# Changing an antibody Fv against SAUSA300_0842

The target was the UPF0349 protein SAUSA300_0842 from Staphylococcus aureus.

Target sequence: MNPIVEFCLSNMAKGGDYVFNQLENDPDVDVLEYGCLTHCGICSAGLYALVNGDIVEGDSPEELLQNIYAHIKETWIF

Starting Fv, with VH and VL each numbered sequentially: VH: QVQLVQSGAEVKKPGASVKVSCKAFGYTFTSNPIHWVRQAPGQGLEWVGWIITKKGSPNYAQKFQGRVTMTRDTSISTAYMELSRLRSDDTAVYYCARDGEEPRAFDIWGQGTMVTVSS VL: DIQMTQSPSSVSASVGDRVTIACRASESVGLDLNWYQQRPGKAPQLLIYAASTLQSGVPSRFSGSGSGTDFTLTINSLQPEDFATYYCQQADSYPYTFGGGTKLEIK

Here is the predicted structure of the unmutated complex.
Amino acid sequence: MNPIVEFCLSNMAKGGDYVFNQLENDPDVDVLEYGCLTHCGICSAGLYALVNGDIVEGDSPEELLQNIYAHIKETWIF
Amino acid sequence: QVQLVQSGAEVKKPGASVKVSCKAFGYTFTSNPIHWVRQAPGQGLEWVGWIITKKGSPNYAQKFQGRVTMTRDTSISTAYMELSRLRSDDTAVYYCARDGEEPRAFDIWGQGTMVTVSS
Amino acid sequence: DIQMTQSPSSVSASVGDRVTIACRASESVGLDLNWYQQRPGKAPQLLIYAASTLQSGVPSRFSGSGSGTDFTLTINSLQPEDFATYYCQQADSYPYTFGGGTKLEIK
Repeated sequence: MNPIVEFCLSNMAKGGDYVFNQLENDPDVDVLEYGCLTHCGICSAGLYALVNGDIVEGDSPEELLQNIYAHIKETWIF
Repeated sequence: QVQLVQSGAEVKKPGASVKVSCKAFGYTFTSNPIHWVRQAPGQGLEWVGWIITKKGSPNYAQKFQGRVTMTRDTSISTAYMELSRLRSDDTAVYYCARDGEEPRAFDIWGQGTMVTVSS
Repeated sequence: DIQMTQSPSSVSASVGDRVTIACRASESVGLDLNWYQQRPGKAPQLLIYAASTLQSGVPSRFSGSGSGTDFTLTINSLQPEDFATYYCQQADSYPYTFGGGTKLEIK
């Protein structure tokens, strides 16, 4: 089973779309987009995604992508 | 209109397999996962698993691991669930349901497919 | 797996009554709790999502509340079409799981 990374619509507009597109090209990761992930406080404050339900943040799209892969490496069974 | 249309009722013997189809209309099939939920006569709802339709990545409830296969054909906007080594307690209505945009709820359901397993 | 427990399993009520149905999760699901209505012989229909948000077209006599582990569906002023089975479902973590259902019967 692939790790699942989830984005909200407002996060996509803040540069999350770059991260989404990079992950979509990775056959070992599944990405989904929802209108709201019930984390609206974080969504309005900065860039984040949910990685198997865990909040992962970044100060830039590139940092978010790095942090997502780091989280997967730390927590996922290969 | 947005809808999911399932294949017709099936009667099977124990030990056989069944493959149920779920064709999507009115939306971009690859944008939303498809879930499979079953309901034995007089019983509640039981989640069987789901498939992320974009990449074809399934996830199964542990109870069905090894007996269920979920696939899709994006060219005809159709999801499939195949259940093997059927037992009489697999008799149920099998539903497909779309994982909606807000917020991970099953907003569109197919009409259901009755699968009867009897000797 | 997160286990969902509904209570009561059935309830008898009259048209015009107020009914409350409880749903409890074995661990926190935040606000990721949905409610479905299933009329006899029909597929379930989404009623409430995100614990308290009504799906489009759902009458305002339905309301949902709760967060974390304890959730409530309330039906004010029951109508004849409300006699059905209601299911809660958590959408916090895979596998998604349903409560056992609550059958709402006419008196």

All structures and binding outcomes here were computed, and none has been checked by experiment.

Round 1. VH D99R/E101S with VL L31S ranked worse than the starting design, which remained the current lead. In the heavy-chain loop CDR-H3, VH D99 had hydrogen-bonded to target Y34 and rested against it, while the backbone of VH E101 had paired with that of target G35. VL L31, in CDR-L1, had touched target T38. The variant could not be placed reliably on the target, so its contacts were unknown. Replacing a short acid with a long, positive arginine was the most drastic change, but it was not isolated.

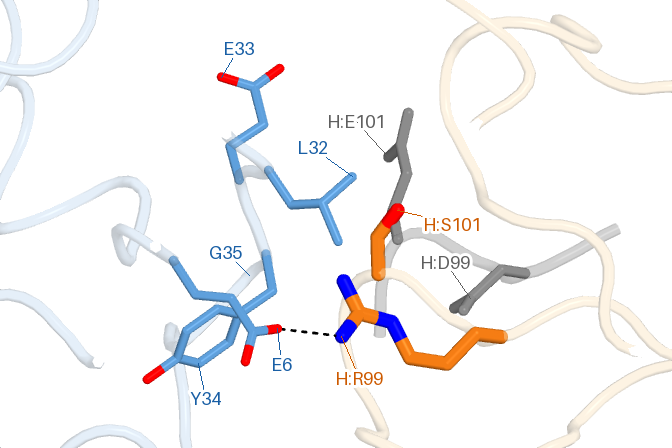
VH D99R/E101S near target E6, L32, E33, Y34 and G35, with old side chains in gray, new ones in orange and target residues in blue. Throughout, dashed lines are the polar contacts of just the one model drawn; the discussion ignores those that don't recur across predictions.

Round 2. VH K55R/S57T/E102Y ranked about level with the current lead and was not kept. In CDR-H2, VH K55 had donated hydrogen bonds to the backbone of target L23, E24, D26 and V29, around a helix end where exposed carbonyls suit a positive group. Arginine retained most of these but lost the bond to L23 and the packing against E24. VH T57 preserved serine's hydrogen bond to target D30 and added packing. VH Y102 reached target C36 and H39, while VL D32 switched its hydrogen bond from target T38 to H39. Gains and losses may have canceled.

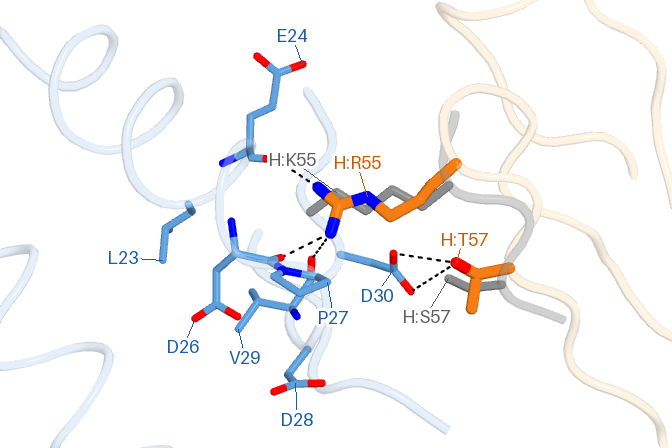
VH K55R/S57T beside target L23, E24, D26, V29 and D30.

Round 3. VH D99N/E102H left predicted binding essentially unchanged, and the current lead stayed. Asparagine at VH 99 only grazed target Y34, giving up the aspartate's hydrogen bond. Histidine at VH 102 bonded to the backbone of target C36 and leaned on T38, whereas glutamate had made little contact. VL D32 lost its bond to target T38, so the variant seemed to trade one set of contacts for another.

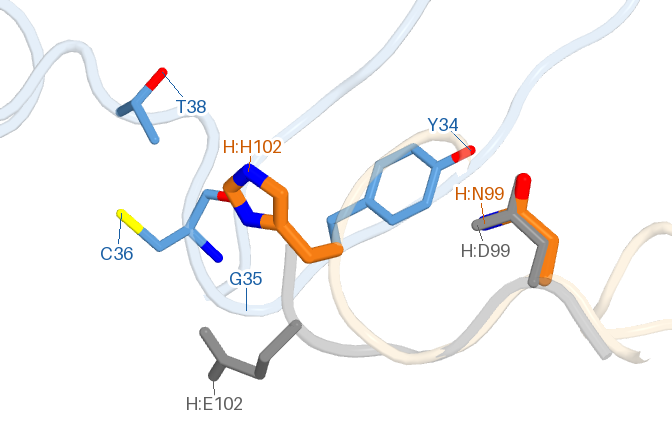
VH D99N/E102H with target Y34, G35, C36 and T38.

Round 4. VH K55A/S57N with VL Y94M was predicted to bind worse and was dropped. Alanine, short and without a side-chain donor, lost all of the lysine's bonds to the target backbone. VH N57 still bonded to target D30, and methionine at VL 94, in CDR-L3, lay against target M1 where tyrosine had met I4. Losing the lysine was the likeliest cause, although the other changes could have contributed.

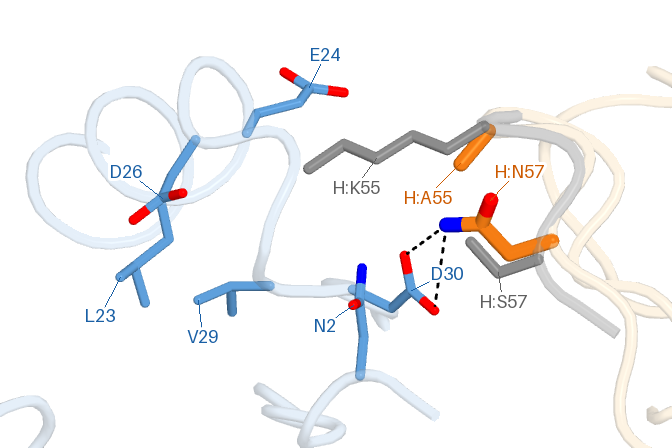
VH K55A/S57N near target N2, L23, E24, D26, V29 and D30.

Round 5. VH S57K/D99S with VL Y94Q ranked far worse than the current lead. The changes replaced the hydrogen-bond partners of target D30 and Y34, along with the aromatic ring beside target I4. Lysine near an aspartate might look attractive on charge alone, but no dependable binding arrangement emerged, and the loss could not be traced to any one change.

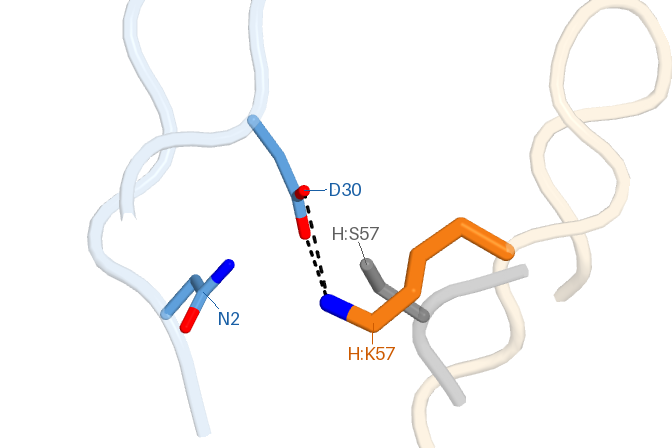
VH S57K with target N2 and D30.

Round 6. VH P33N/R104V was computed to be strongly unfavorable and was discarded. VH P33, in CDR-H1, had offered a nonpolar surface to target L32. VH R104, in CDR-H3, had formed a salt bridge with target E6 and lain against Y34. The new complex was too uncertain to interpret. Chemically, asparagine is a poorer partner for leucine, and valine has neither arginine's charge nor its reach, so either change could have hurt.

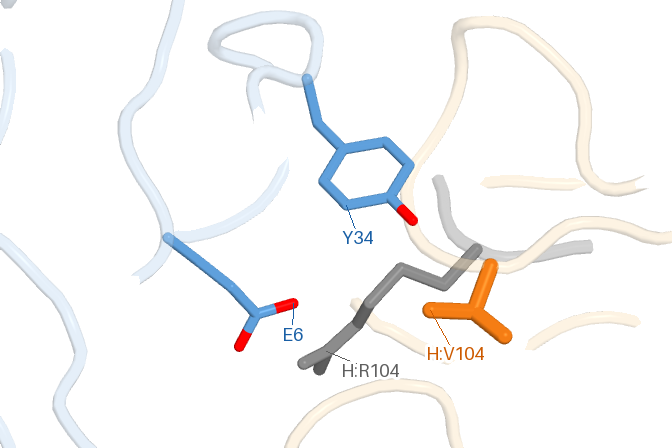
VH R104V beside target E6 and Y34.

Round 7. With VH K55H/E102H/R104F, the design ranked far worse, leaving the current lead in place. It gave up the lysine that bonded to the target backbone and the arginine that paired with target E6, and its position on the target could not be settled. VH E102H had been tolerated in round 3, which cast more suspicion on the loss of the long, positive side chains.

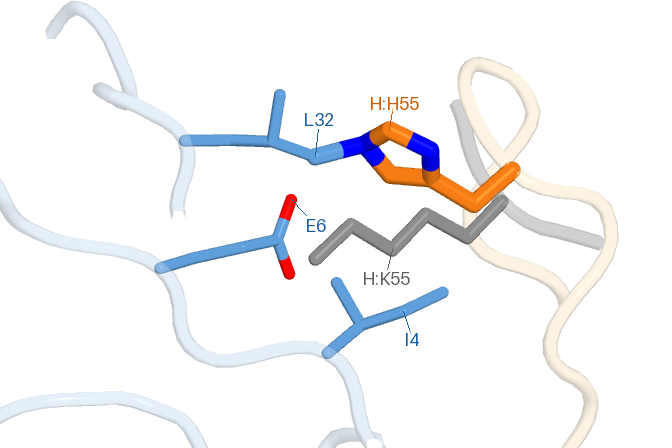
VH K55H with target I4, E6 and L32, the old binder superimposed on the new pose.

Round 8. VH E101S/P103A ranked better and became the current lead. Serine at VH 101 kept the main-chain hydrogen bond with target G35, which does not directly involve the side chain. Alanine at VH 103 lightly brushed target Y34 and C36, much as proline had brushed C36. These contacts did not explain the gain. Removing proline may have let CDR-H3 settle more comfortably, and removing a negative charge may have suited this acidic target, but the effects were not separated.

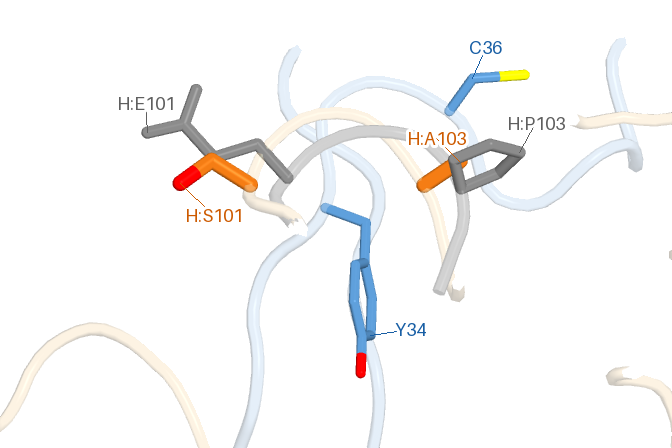
VH E101S/P103A near target Y34 and C36.

Round 9. VH P58T/A103Y was predicted to bind worse than the new lead and was set aside. Threonine at VH 58, like proline, scarcely met target M1. Tyrosine at VH 103 reached target T38, but VL D32 lost its hydrogen bond to that residue. The salt bridge from VH K54 to target E24 also disappeared, as did the contact of VH N59 with target M1. New contacts with target N2 and I4 apparently did not compensate.

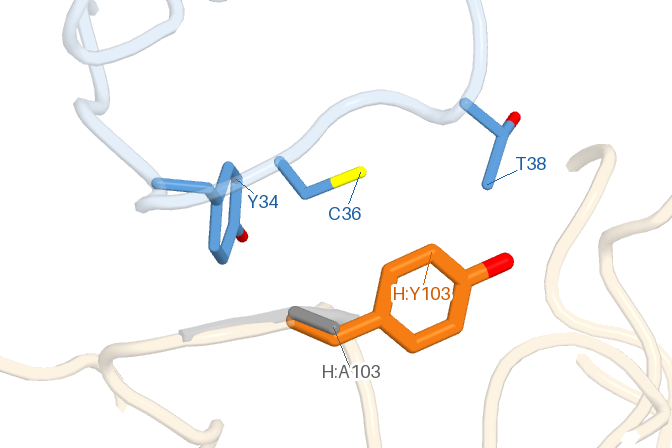
VH A103Y with target Y34, C36 and T38.

Round 10. VL G30D ranked slightly worse and was not carried forward. This CDR-L1 glycine had made no consistent contact with the target, and aspartate only skimmed target H39. The small penalty might have come from adding a negative charge without a firm partner, or from losing glycine's backbone freedom.

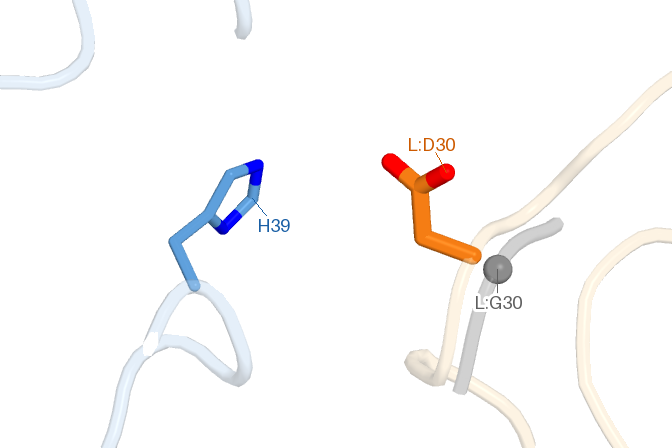
VL G30D beside target H39.

Round 11. On its own, VH E102H was computed to be unfavorable, so glutamate stayed. In the current lead, the backbone of VH E102 hydrogen-bonded to the backbone of target G35 and C36. Histidine lost that pairing and made only glancing contact, while VH S101 and A103 took up bonds to target C36. This suggested a shift to a less suitable loop alignment. The same change had been part of a neutral pair in round 3, so its effect probably depended on the surrounding loop.

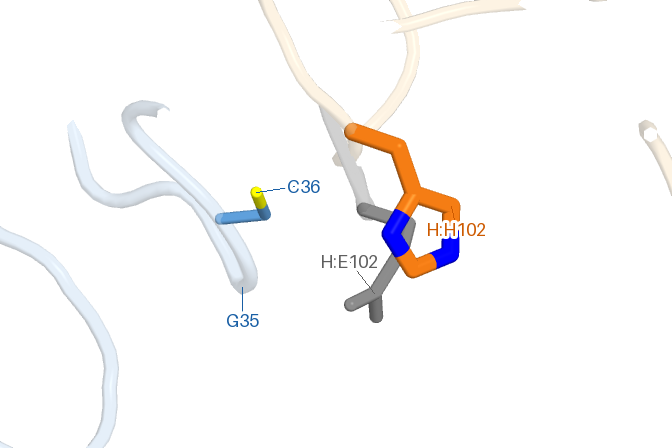
VH E102H with target G35 and C36.

Round 12. VH F106I was predicted to bind better and was carried into the current lead. Neither phenylalanine nor isoleucine at this position, near the base of CDR-H3, made lasting contact with the target. The gain belonged to this change alone, yet the contacts offered no explanation. A smaller, branched hydrophobic residue may have altered how the loop was supported.

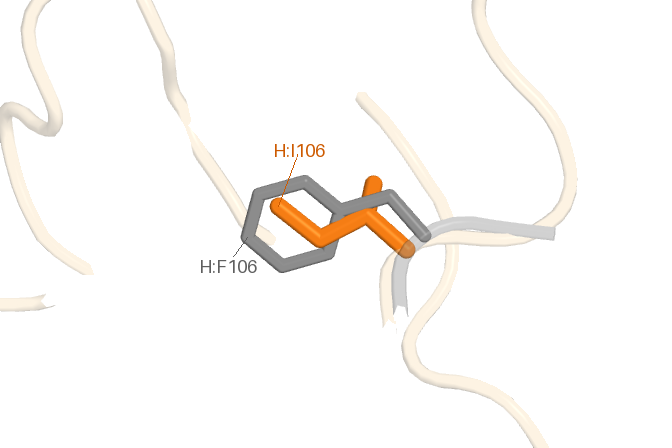
VH F106I, with no target residue close enough to be drawn.

Round 13. VH E102Y/A103E ranked worse and was not adopted. Tyrosine kept the backbone pairing with target G35 and C36 and added packing against them, while glutamate at VH 103 stayed as peripheral as alanine. Elsewhere, VH S101 lost its bond to target G35, VH K55 its bond to target L23, and VH N59 its contact with target M1. Those losses may have outweighed the closer local fit.

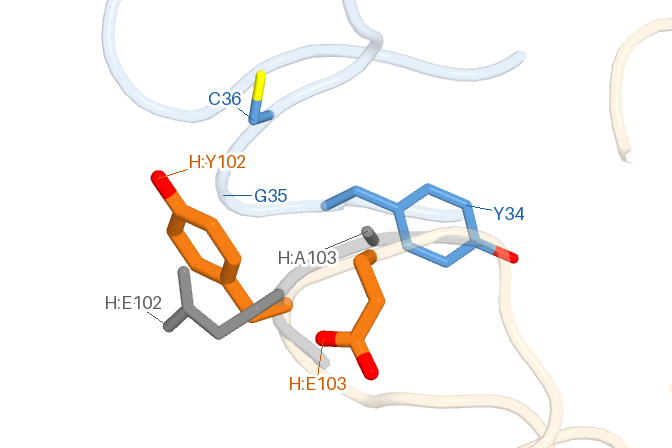
VH E102Y/A103E near target Y34, G35 and C36.

Round 14. VH S57H/A103S made no appreciable difference to the ranking, and the current lead stood. Histidine at VH 57 kept the hydrogen bond to target D30, added another to target N2 and nestled against these residues. Serine at VH 103 remained at the fringe of target Y34 and C36. A richer set of contacts was not enough to improve predicted binding.

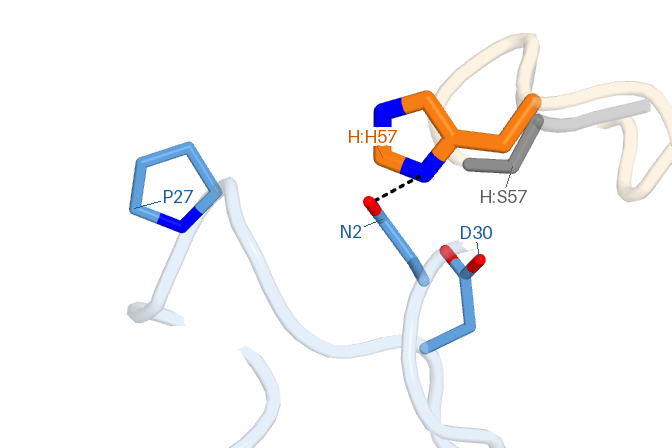
VH S57H with target N2, P27 and D30.

Round 15. VH E102Y/A105S with VL Y94M ranked slightly better, and all three changes entered the current lead. VH Y102 again added packing against target G35 and C36 while preserving the backbone bonds, this time without the losses seen in round 13. VH 105 had no stable target contact as alanine or serine, and VL M94 grazed target I4 as tyrosine had. The new packing was a plausible but unproven source of the gain. The comparison also pointed to VH A103E as the liability in round 13.

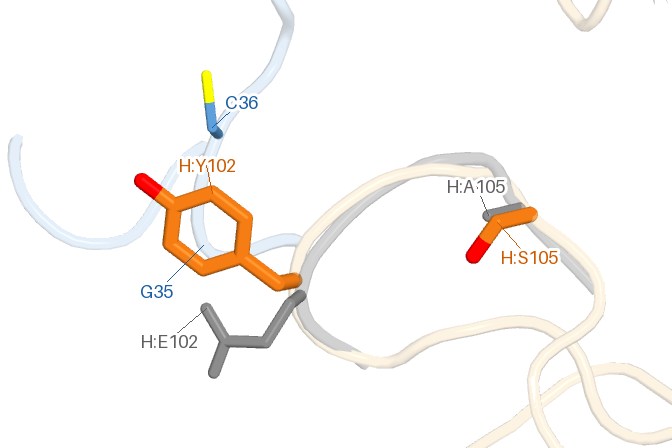
VH E102Y/A105S near target G35 and C36.

Round 16. VH S57T/D99N was computed to be roughly neutral and was not retained. Threonine held the bond to target D30 and added packing against N2 and D30. Asparagine kept the hydrogen bond to target Y34 but no longer pressed against it, and VH I52 lost contact with target L32. Together with round 3, this suggested that VH 99 could do without its charge if it stayed similar in size and polarity.

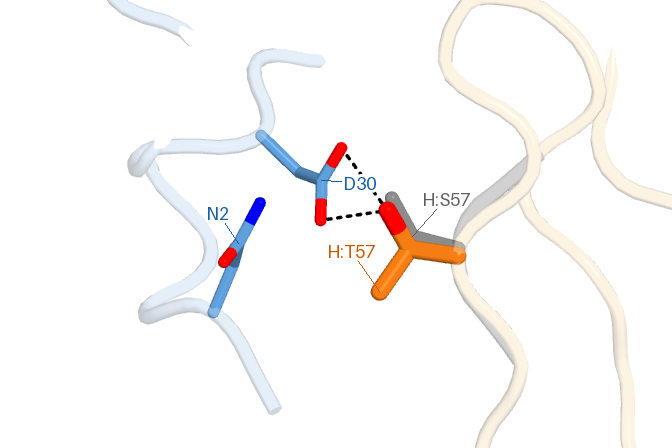
VH S57T beside target N2 and D30.

Round 17. VL L31S ranked about the same as the current lead, which kept its leucine. Serine still sat against target T38, so this contact did not appear to need a large hydrophobic side chain. Added packing of VH W50 against target I4 and VH R104 against target E6 brought no clear benefit. Since VH E101S had also proved acceptable, VH D99R became the main suspect for round 1.

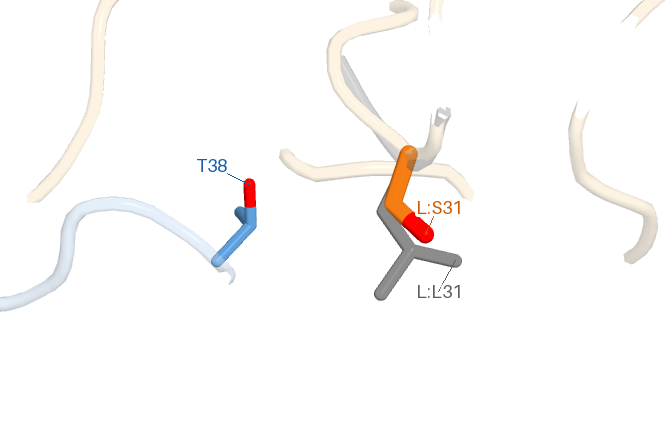
VL L31S with target T38.

Round 18. VH S57H/S101K/Y102N was predicted to bind worse and was rejected. Histidine again engaged target N2 and D30, and lysine formed a salt bridge with target E33 while keeping the backbone bond to G35. Asparagine at VH 102 still contacted target C36 but lost tyrosine's hold on G35. VH D99 also lost its bond to target Y34, VH K55 its bond to target L23, and VH W50 moved from target L32 to I4. The new salt bridge apparently could not offset the disturbance to established contacts.

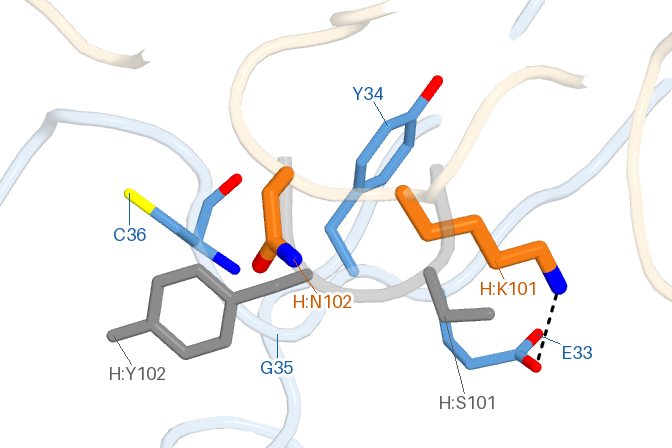
VH S101K/Y102N with target E33, Y34, G35 and C36.

Round 19. VH A103Y ranked on a par with the current lead, so alanine remained. Tyrosine extended to target T38, whereas alanine had only brushed Y34 and C36, but this gave no predicted advantage. The result hinted that VH P58T had caused the decline in round 9, although the lead had changed in between.

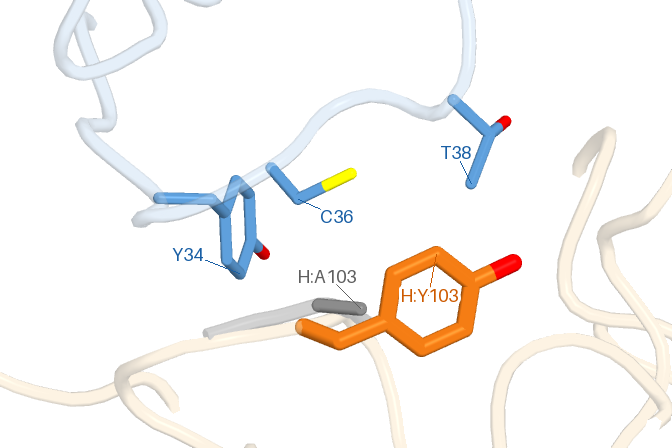
VH A103Y near target Y34, C36 and T38.

The best design overall was the lead from round 15, carrying VH E101S/E102Y/P103A/A105S/F106I and VL Y94M. It ranked far better than the start, and its interface was predicted with moderate confidence.

Final sequences: VH: QVQLVQSGAEVKKPGASVKVSCKAFGYTFTSNPIHWVRQAPGQGLEWVGWIITKKGSPNYAQKFQGRVTMTRDTSISTAYMELSRLRSDDTAVYYCARDGSYARSIDIWGQGTMVTVSS VL: DIQMTQSPSSVSASVGDRVTIACRASESVGLDLNWYQQRPGKAPQLLIYAASTLQSGVPSRFSGSGSGTDFTLTINSLQPEDFATYYCQQADSMPYTFGGGTKLEIK

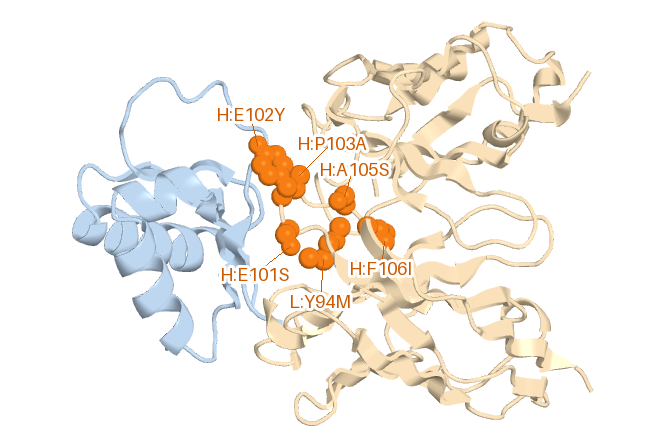
The whole final complex, with the target in pale blue, the binder in pale orange and side chains that differ from the start as orange spheres.

For this target, the predictions favored an interface carried mainly by VH. Nonpolar VH P33, W50 and I52 covered target L32, with I52 also reaching I4. Long, positive side chains suited VH 54, beside target E24; VH 55, at the exposed backbone of target L23, E24, D26 and V29; and VH 104, against target E6 and Y34. A compact hydrogen-bonding residue, aspartate or asparagine, served at VH 99 opposite target Y34, and serine sufficed at VH 57 opposite target D30. VL L31 and D32 met target T38, with serine an acceptable substitute for the leucine.

The predictions also favored a CDR-H3 whose backbone paired with target G35 and C36, best achieved with serine at VH 101, tyrosine at 102, alanine at 103 and isoleucine at 106. They disfavored histidine at VH 102 in the reshaped loop, and combinations that removed VH R104, stripped the positive charge from VH 55, or put arginine or serine at VH 99. Designs with a new acid at VH 103 or, more mildly, VL 30 also ranked worse, and extra contacts tended not to help when they displaced existing hydrogen bonds.